The starting design is a 63-residue helical minibinder that rests its second and fourth helices against a helix-turn-helix transcriptional regulator from Eubacteriales. All structures and binding outcomes described here are computed, not measured.

Target sequence: MKDLTKAELARRSGISEVYLHQVFAGRRNPSRDRLLCICVGLGITLDETQRMLTQGGYAQLYPRTRRDAIISYGVVHQLPLGEINDKLFAEQEKTLF

Starting design: MSREEMEEEAARAIERIEKSPRVARIFRILFGGPPAEVRRMFAESKHQKGFLKNLRALASLAQ

Modelled complex:
Amino acid sequence: MKDLTKAELARRSGISEVYLHQVFAGRRNPSRDRLLCICVGLGITLDETQRMLTQGGYAQLYPRTRRDAIISYGVVHQLPLGEINDKLFAEQEKTLF
Amino acid sequence: MSREEMEEEAARAIERIEKSPRVARIFRILFGGPPAEVRRMFAESKHQKGFLKNLRALASLAQ
């Protein structure tokens, strides 16, 4: 994870800097999908992503569902959010953002 | 949990975060300041529960 700024995180996650600030200051609670977008933007590992989901009170990624398998693959290979969404769309699954 | 207990938990979480250079960098990106400033923000926050949850989430990555 190199020289990542909040602006770059916002671009990678598809989430505005204002919303990111509100989330991490505790003023907003992101949906599971938005939390996943943040994890993808941070470029953290699958294990780290699963820990973030658990701490957020969400079900971990469950690879036996098609949607979560696609997301998990994207996290493991550090695919950009747009590429994950393209794969989700191609498989007729709801996109992350 | 009392405000004092939450402040202690926040301090503990920040200490754990600081032990991991990788997670400390994520912390600075997300919270925009050094640990002392973030602790002050926490103590003055009206949203301590959510704030603490986020600090604990980051601390869980510190291994």
């Amino acid at each position: 994870m190199k020289d990542l700024t909040k602006a770059e995180l916002a671009r990678r996650s598809g989430i505005s800097e204002v919303y990111l600030h509100q989330v991490f200051a505790g003023r907003r609670n992101p949906s599971r999908d938005r939390l996943l977008c943040i994890c993808v933007g941070l470029g953290i590992t699958l294990d780290e992503t699963q820990r973030m989901l658990t701490q957020g009170g969400y079900a971990q990624l469950y690879p036996r569902t098609r949607r979560d398998a696609i997301i998990s693959y994207g996290v493991v290979h550090q695919l950009p959010l747009g590429e994950i969404n393209d794969k989700l769309f191609a498989e007729q699954e709801k996109t992350l953002f | 949990m009392s405000r004092e207990e939450m402040e202690e938990e926040a301090a503990r979480a920040i200490e754990r975060i600081e032990k991991s250079p990788r997670v400390a960098r994520i912390f600075r990106i997300l919270f925009g300041g050094p640990p002392a400033e973030v602790r002050r923000m926490f103590a003055e926050s009206k949203h301590q529960k959510g704030f603490l949850k986020n600090l604990r989430a980051l601390a869980s990555l510190a291994q």

At the center of the interface, binder Leu30, Phe31 and Asn54 gather around target Phe24. Binder Ile26 and Ile29 cover nonpolar residues near the target's N terminus, while Ala57 and Leu61 lie along the target helix bearing Met52. Each variant mutates the template, the best binder so far, which is initially the starting design.

## Variant 1: Leu30Phe and Gly50Ile

Leu30, in helix 2, packs against target Phe24, and Gly50, in helix 4, grazes target Gly26. With both enlarged, the variant ranks far lower. Phe30 adds target Leu9 and Leu42, and Ile50 meets Gly26, but binder Asn54 loses a hydrogen bond. The added bulk may disturb the surrounding fit.

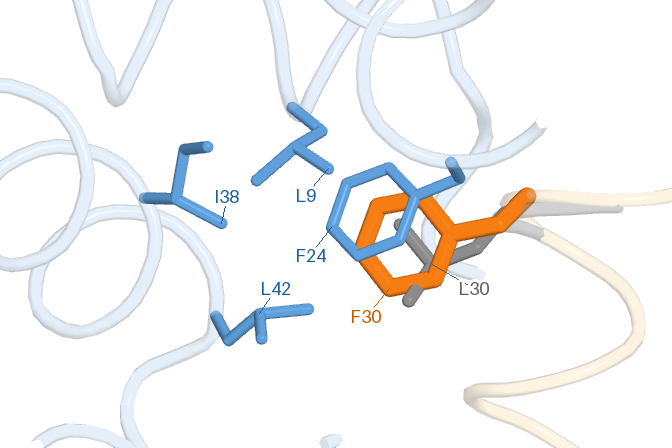
Leu30Phe near target Leu9, Phe24 and Leu42, with the old side chain gray, the new one orange and target residues blue. Only one of the repeated predictions is pictured each time, with dashes for its possible hydrogen bonds; a bond that most other predictions lack is treated as absent in the text.

## Variant 2: Ile29Lys

Ile29, in helix 2, lies against target Leu4 and Leu9. Lysine here makes a much poorer predicted binder. The packing disappears and the new positive charge sits near target Arg12, probably adding repulsion to the loss of hydrophobic contact.

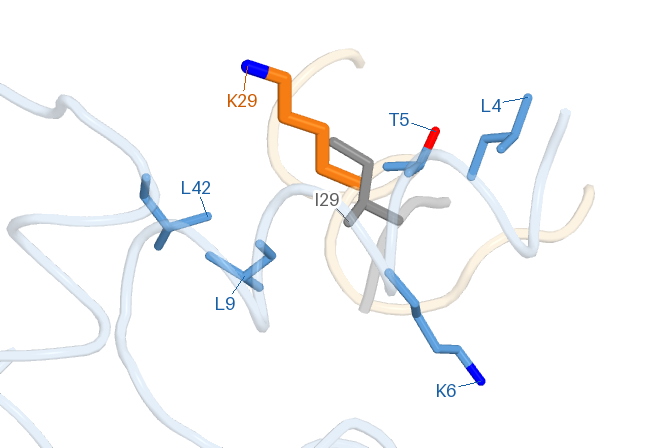
Ile29Lys beside target Leu4, Lys6 and Leu9.

## Variant 3: Arg22Leu

Arg22, in helix 2, forms a salt bridge with target Glu48. Predicted affinity is far lower with leucine. The variant cannot be placed reliably on the target, so loss of the charge pair is only a plausible explanation.

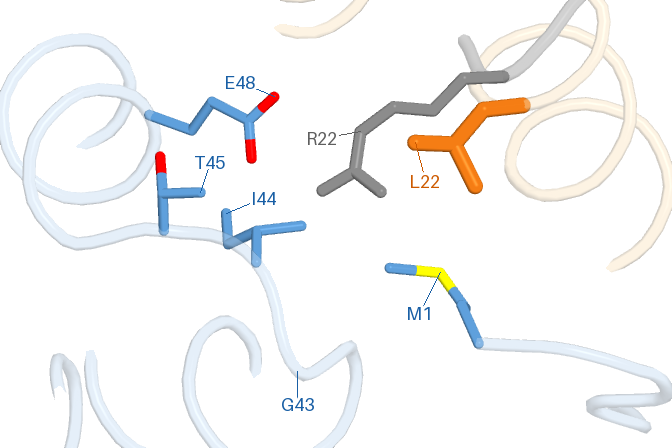
Arg22Leu near target Met1 and Glu48.

## Variant 4: Ser45Ala and Leu61Phe

Ser45, in a loop, brushes target Ala25, while Leu61, in helix 4, contacts target Glu48, Arg51 and Met52. The predicted effect of the pair is strongly negative. Ala45 makes no lasting contact, Phe61 trades target Arg51 for Ile44, and binder Ile26 leaves target Leu42. Either mutation could be responsible.

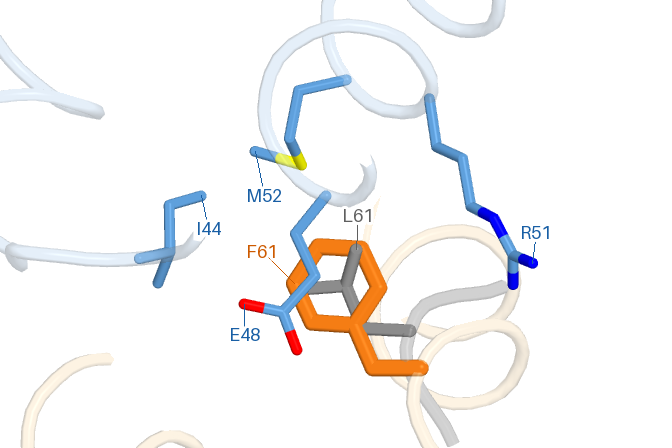
Leu61Phe among target Ile44, Glu48, Arg51 and Met52.

## Variant 5: Ser45Leu and His47Asp

Ser45 skims target Ala25, and its loop neighbor His47 rests on target Gly26 and Arg27. This variant is predicted to bind much more weakly. Neither new residue holds a steady contact, although binder Phe51 gains target Phe24. The loop's lost packing is a likely cost.

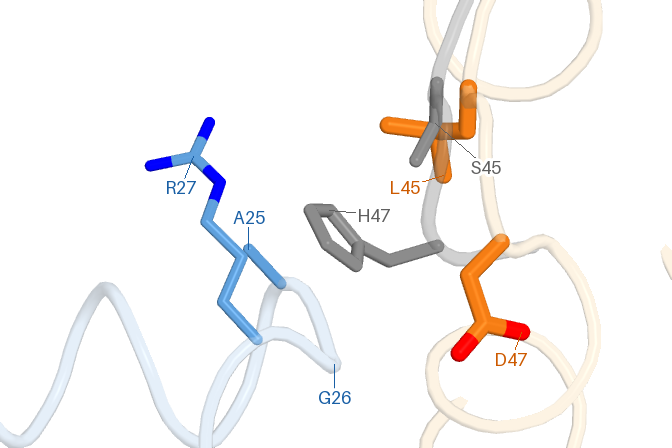
His47Asp and Ser45Leu near target Ala25, Gly26 and Arg27.

## Variant 6: Arg22Asn and Lys53Ser

Arg22 pairs with target Glu48, while Lys53, in helix 4, lightly touches target Asn29, Gln55 and Gly56. The double mutant ranks far lower. Asn22 only just reaches target Met1, and Ser53 has no stable partner. The missing salt bridge would fit Variant 3, though Lys53Ser may contribute.

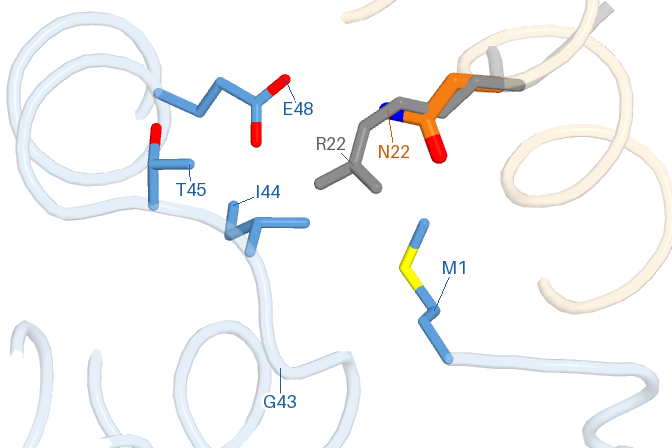
Arg22Asn near target Met1 and Glu48.

## Variant 7: Gln63Asp

Gln63, the binder's last residue, makes glancing contact with target Arg51. Predicted affinity is about the same with aspartate, and the mutation is not kept. Asp63 forms a salt bridge with that arginine, but a charge pair at a presumably mobile chain end may be worth little.

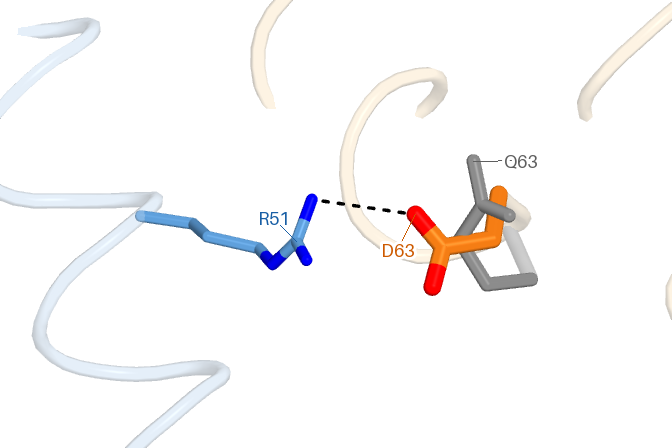
Gln63Asp beside target Arg51.

## Variant 8: Ile29Gln and Phe51His

Ile29 covers target Leu4 and Leu9, and Phe51, in helix 4, covers target Ala25. These more polar replacements give a poorer predicted binder. Gln29 packs against Leu4 and hydrogen-bonds to its backbone but loses Leu9, while His51 only skims the target. The new bond apparently cannot repay the lost nonpolar packing.

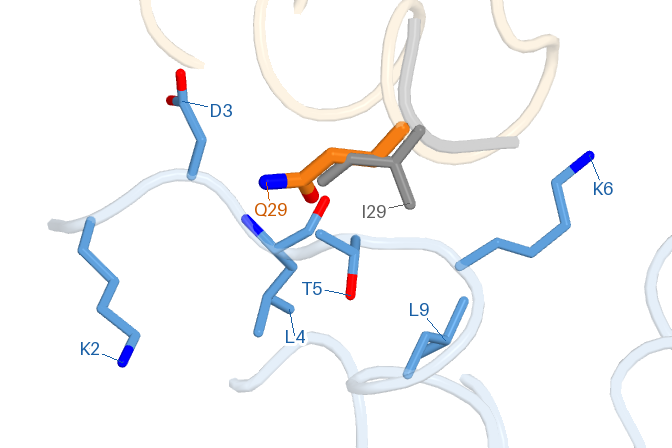
Ile29Gln near target Leu4, Thr5 and Leu9.

## Variant 9: Leu30Val and Phe31Leu

Both helix 2 residues press on target Phe24. Shrinking them has a negative predicted effect. Val30 and Leu31 still reach that ring, so the contacts offer no clear explanation, though smaller side chains may bury it less fully.

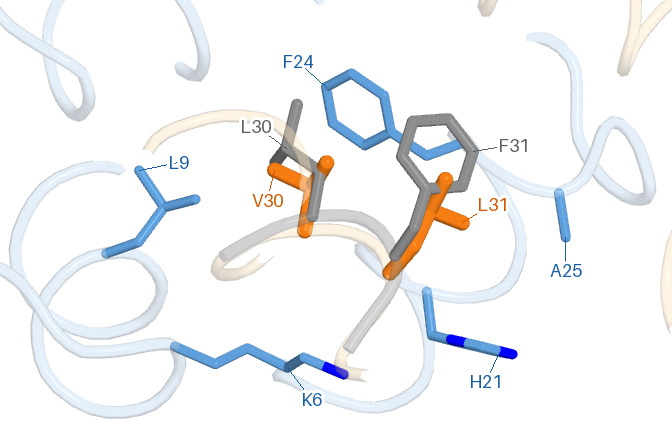
Leu30Val and Phe31Leu with target Leu9, Phe24 and Ala25.

## Variant 10: Leu30Phe and Leu61Phe

Leu30 touches target Phe24, and Leu61 touches target Glu48, Arg51 and Met52. With phenylalanine at both, predicted affinity is much lower. Phe61 keeps the same partners and Phe30 adds target Leu9 and Leu42, but binder Ile26 and Asn54 lose packing on target Leu42 and Phe24, respectively. As in Variant 1, a ring at position 30 may crowd the center.

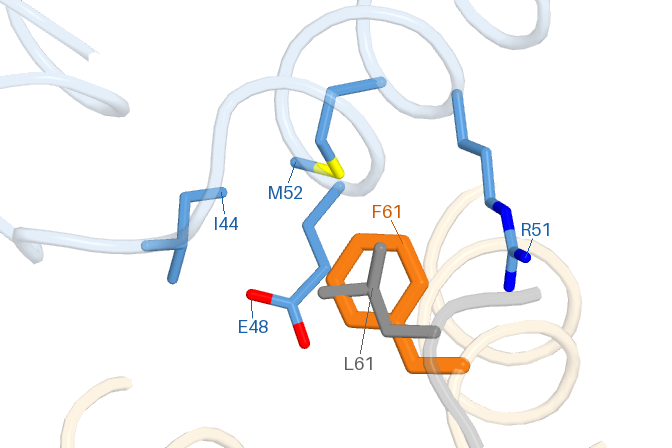
Leu61Phe beside target Glu48, Arg51 and Met52.

## Variant 11: Glu15Arg and Ile17Met

Glu15 and Ile17 lie in helix 1, without persistent target contacts. The variant ranks lower. The new residues do not engage the target either, so contacts leave this result unexplained.

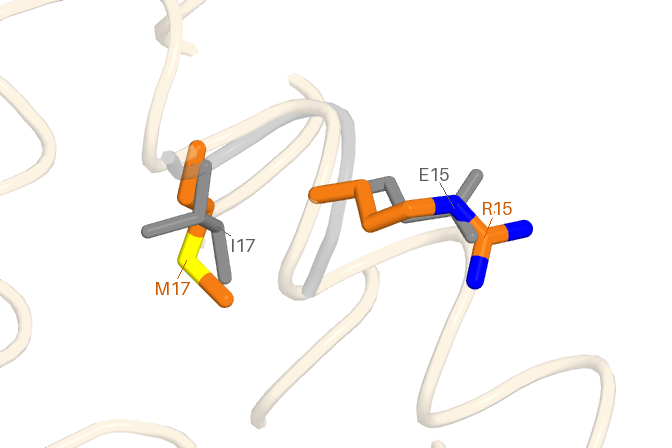
Glu15Arg and Ile17Met, with no target residue near enough to show.

## Variant 12: His47Asp

His47, which lies against target Gly26 and Arg27, now changes alone. The result is a far poorer predicted binder. Asp47 keeps only Gly26, binder Lys46 approaches the like-charged Arg27, and binder Phe51, Asn54 and Leu61 lose contacts. Despite gains at binder Ser45 and Ser60, this suggests that histidine helps seat the wider interface.

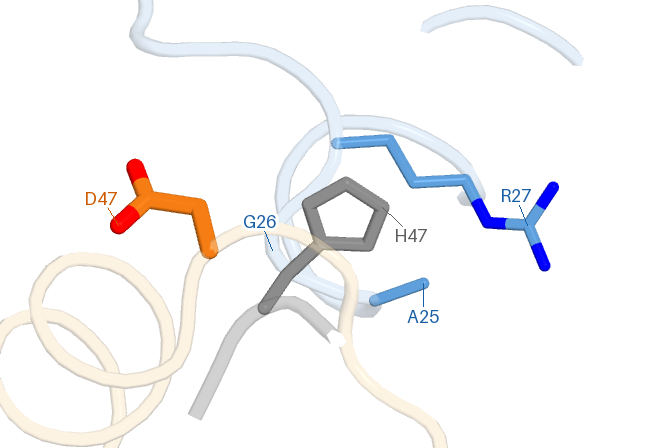
His47Asp near target Ala25, Gly26 and Arg27.

## Variant 13: Ile29Leu and Leu61Phe

Ile29 sits on target Leu4 and Leu9, and Leu61 on target Glu48, Arg51 and Met52. This variant is predicted to bind more tightly and becomes the template. Leu29 adds target Thr5 and Lys6, and Phe61 adds target Ile44. Binder Lys53 gains target Gln55, while binder Ile26 loses target Leu42.

Leucine branches farther from the backbone than isoleucine and may fit this patch better. Since Leu61Phe also appears in two much poorer variants, Ile29Leu is a tempting explanation, but neither mutation is tested alone.

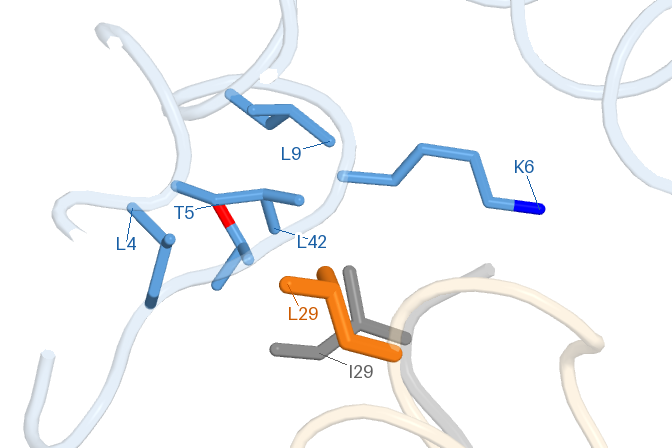
Ile29Leu among target Leu4, Thr5, Lys6 and Leu9.

## Variant 14: His47Gln

In the new template, His47 still contacts target Gly26 and Arg27. Glutamine lowers predicted affinity. It touches the same residues, so the cause is unclear, but a flat ring may suit this target loop better than a flexible amide.

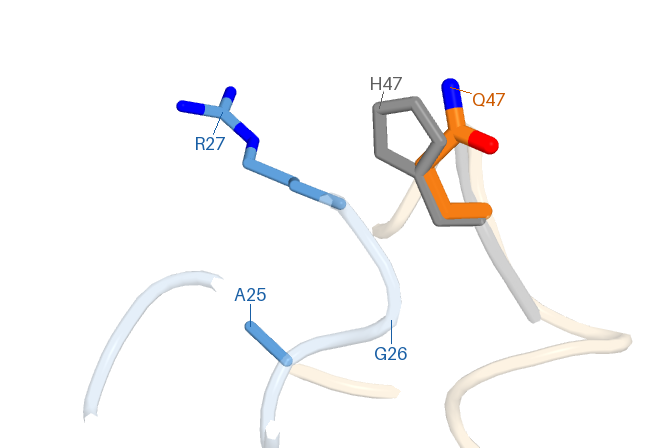
His47Gln beside target Gly26 and Arg27.

## Variant 15: Arg22Val and Leu29Tyr

Arg22 supplies the bridge to target Glu48, and Leu29 nestles among target Leu4, Thr5, Lys6 and Leu9. The variant ranks far below the template. Its position on the target is too uncertain to interpret, but the result agrees with the earlier losses of Arg22, so tyrosine cannot be judged separately.

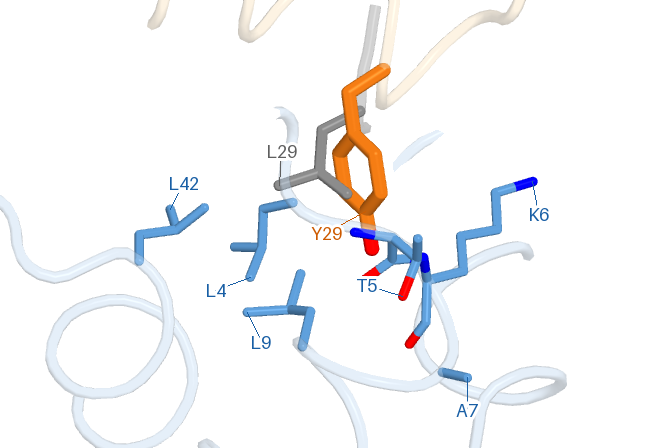
Leu29Tyr near target Leu4, Lys6 and Leu9.

## Variant 16: Phe51Tyr

Binder Phe51 packs against target Ala25. Adding a hydroxyl gives a better predicted binder, and Tyr51 joins Leu29 and Phe61 in the template. The ring still rests on Ala25, so no new contact explains the gain. Tyrosine may preserve the packing while offering a more favorable edge to water.

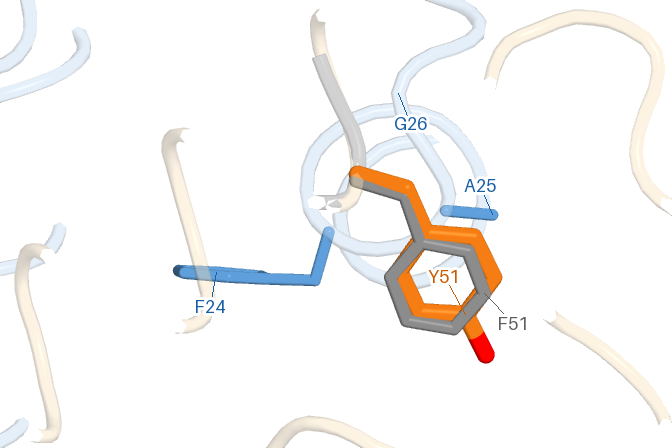
Phe51Tyr beside target Phe24, Ala25 and Gly26.

## Variant 17: Asn54Tyr

Asn54, in helix 4, hydrogen-bonds to the backbone of target Val23 and Phe24 and packs against the latter. The tyrosine variant ranks about level with the template and is not carried forward. Tyr54 contacts target Val23, Phe24, Leu35, Met52 and Gly56, and this broader packing may offset the lost hydrogen bonds.

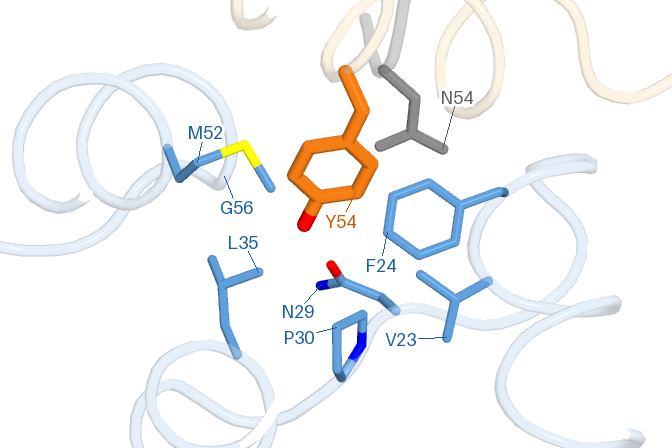
Asn54Tyr among target Val23, Phe24, Leu35, Met52 and Gly56.

## Variant 18: Leu29Asp and His47Tyr

Leu29 occupies the patch around target Leu4 and Leu9, while His47 meets target Gly26 and Arg27. The predicted effect is large and negative. Tyr47 retains both loop contacts, but Asp29 loses Leu4 and merely grazes the rest of the patch. A short, charged side chain probably suits this nonpolar surface poorly, though tyrosine may share the cost.

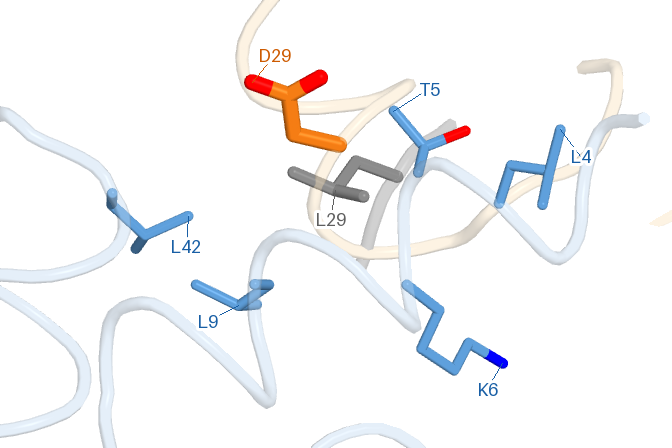
Leu29Asp near target Leu4, Thr5, Lys6 and Leu9.

## What the predictions favor

The best design is Variant 16, which carries Ile29Leu, Phe51Tyr and Leu61Phe. It ranks far higher than the starting design, and its interface is predicted with confidence.

Final sequence: MSREEMEEEAARAIERIEKSPRVARIFRLLFGGPPAEVRRMFAESKHQKGYLKNLRALASFAQ

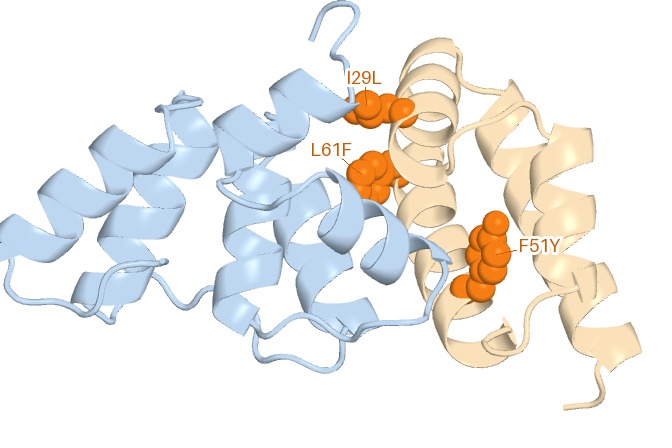
The final complex, with the target pale blue, the binder pale orange and the side chains that differ from the start as orange spheres.

The predictions favor a closely fitted hydrophobic center, with binder Leu29 against target Leu4 and Leu9, and binder Leu30 and Phe31 against target Phe24. Around it, they favor binder Arg22 paired with target Glu48, binder His47 on target Gly26 and Arg27, and binder Tyr51 over target Ala25. Binder position 54 accepts either asparagine's hydrogen bonds or tyrosine's packing. Phe61 fits near target Ile44 and Met52, although it appears in improved designs only alongside Leu29.

The changes to avoid in the binder are removing Arg22, placing a charge at position 29, and replacing His47 with aspartate or glutamine. Paired mutations also caution against resizing positions 30 and 31. Extra contacts alone do not ensure higher predicted affinity, especially when existing ones are lost.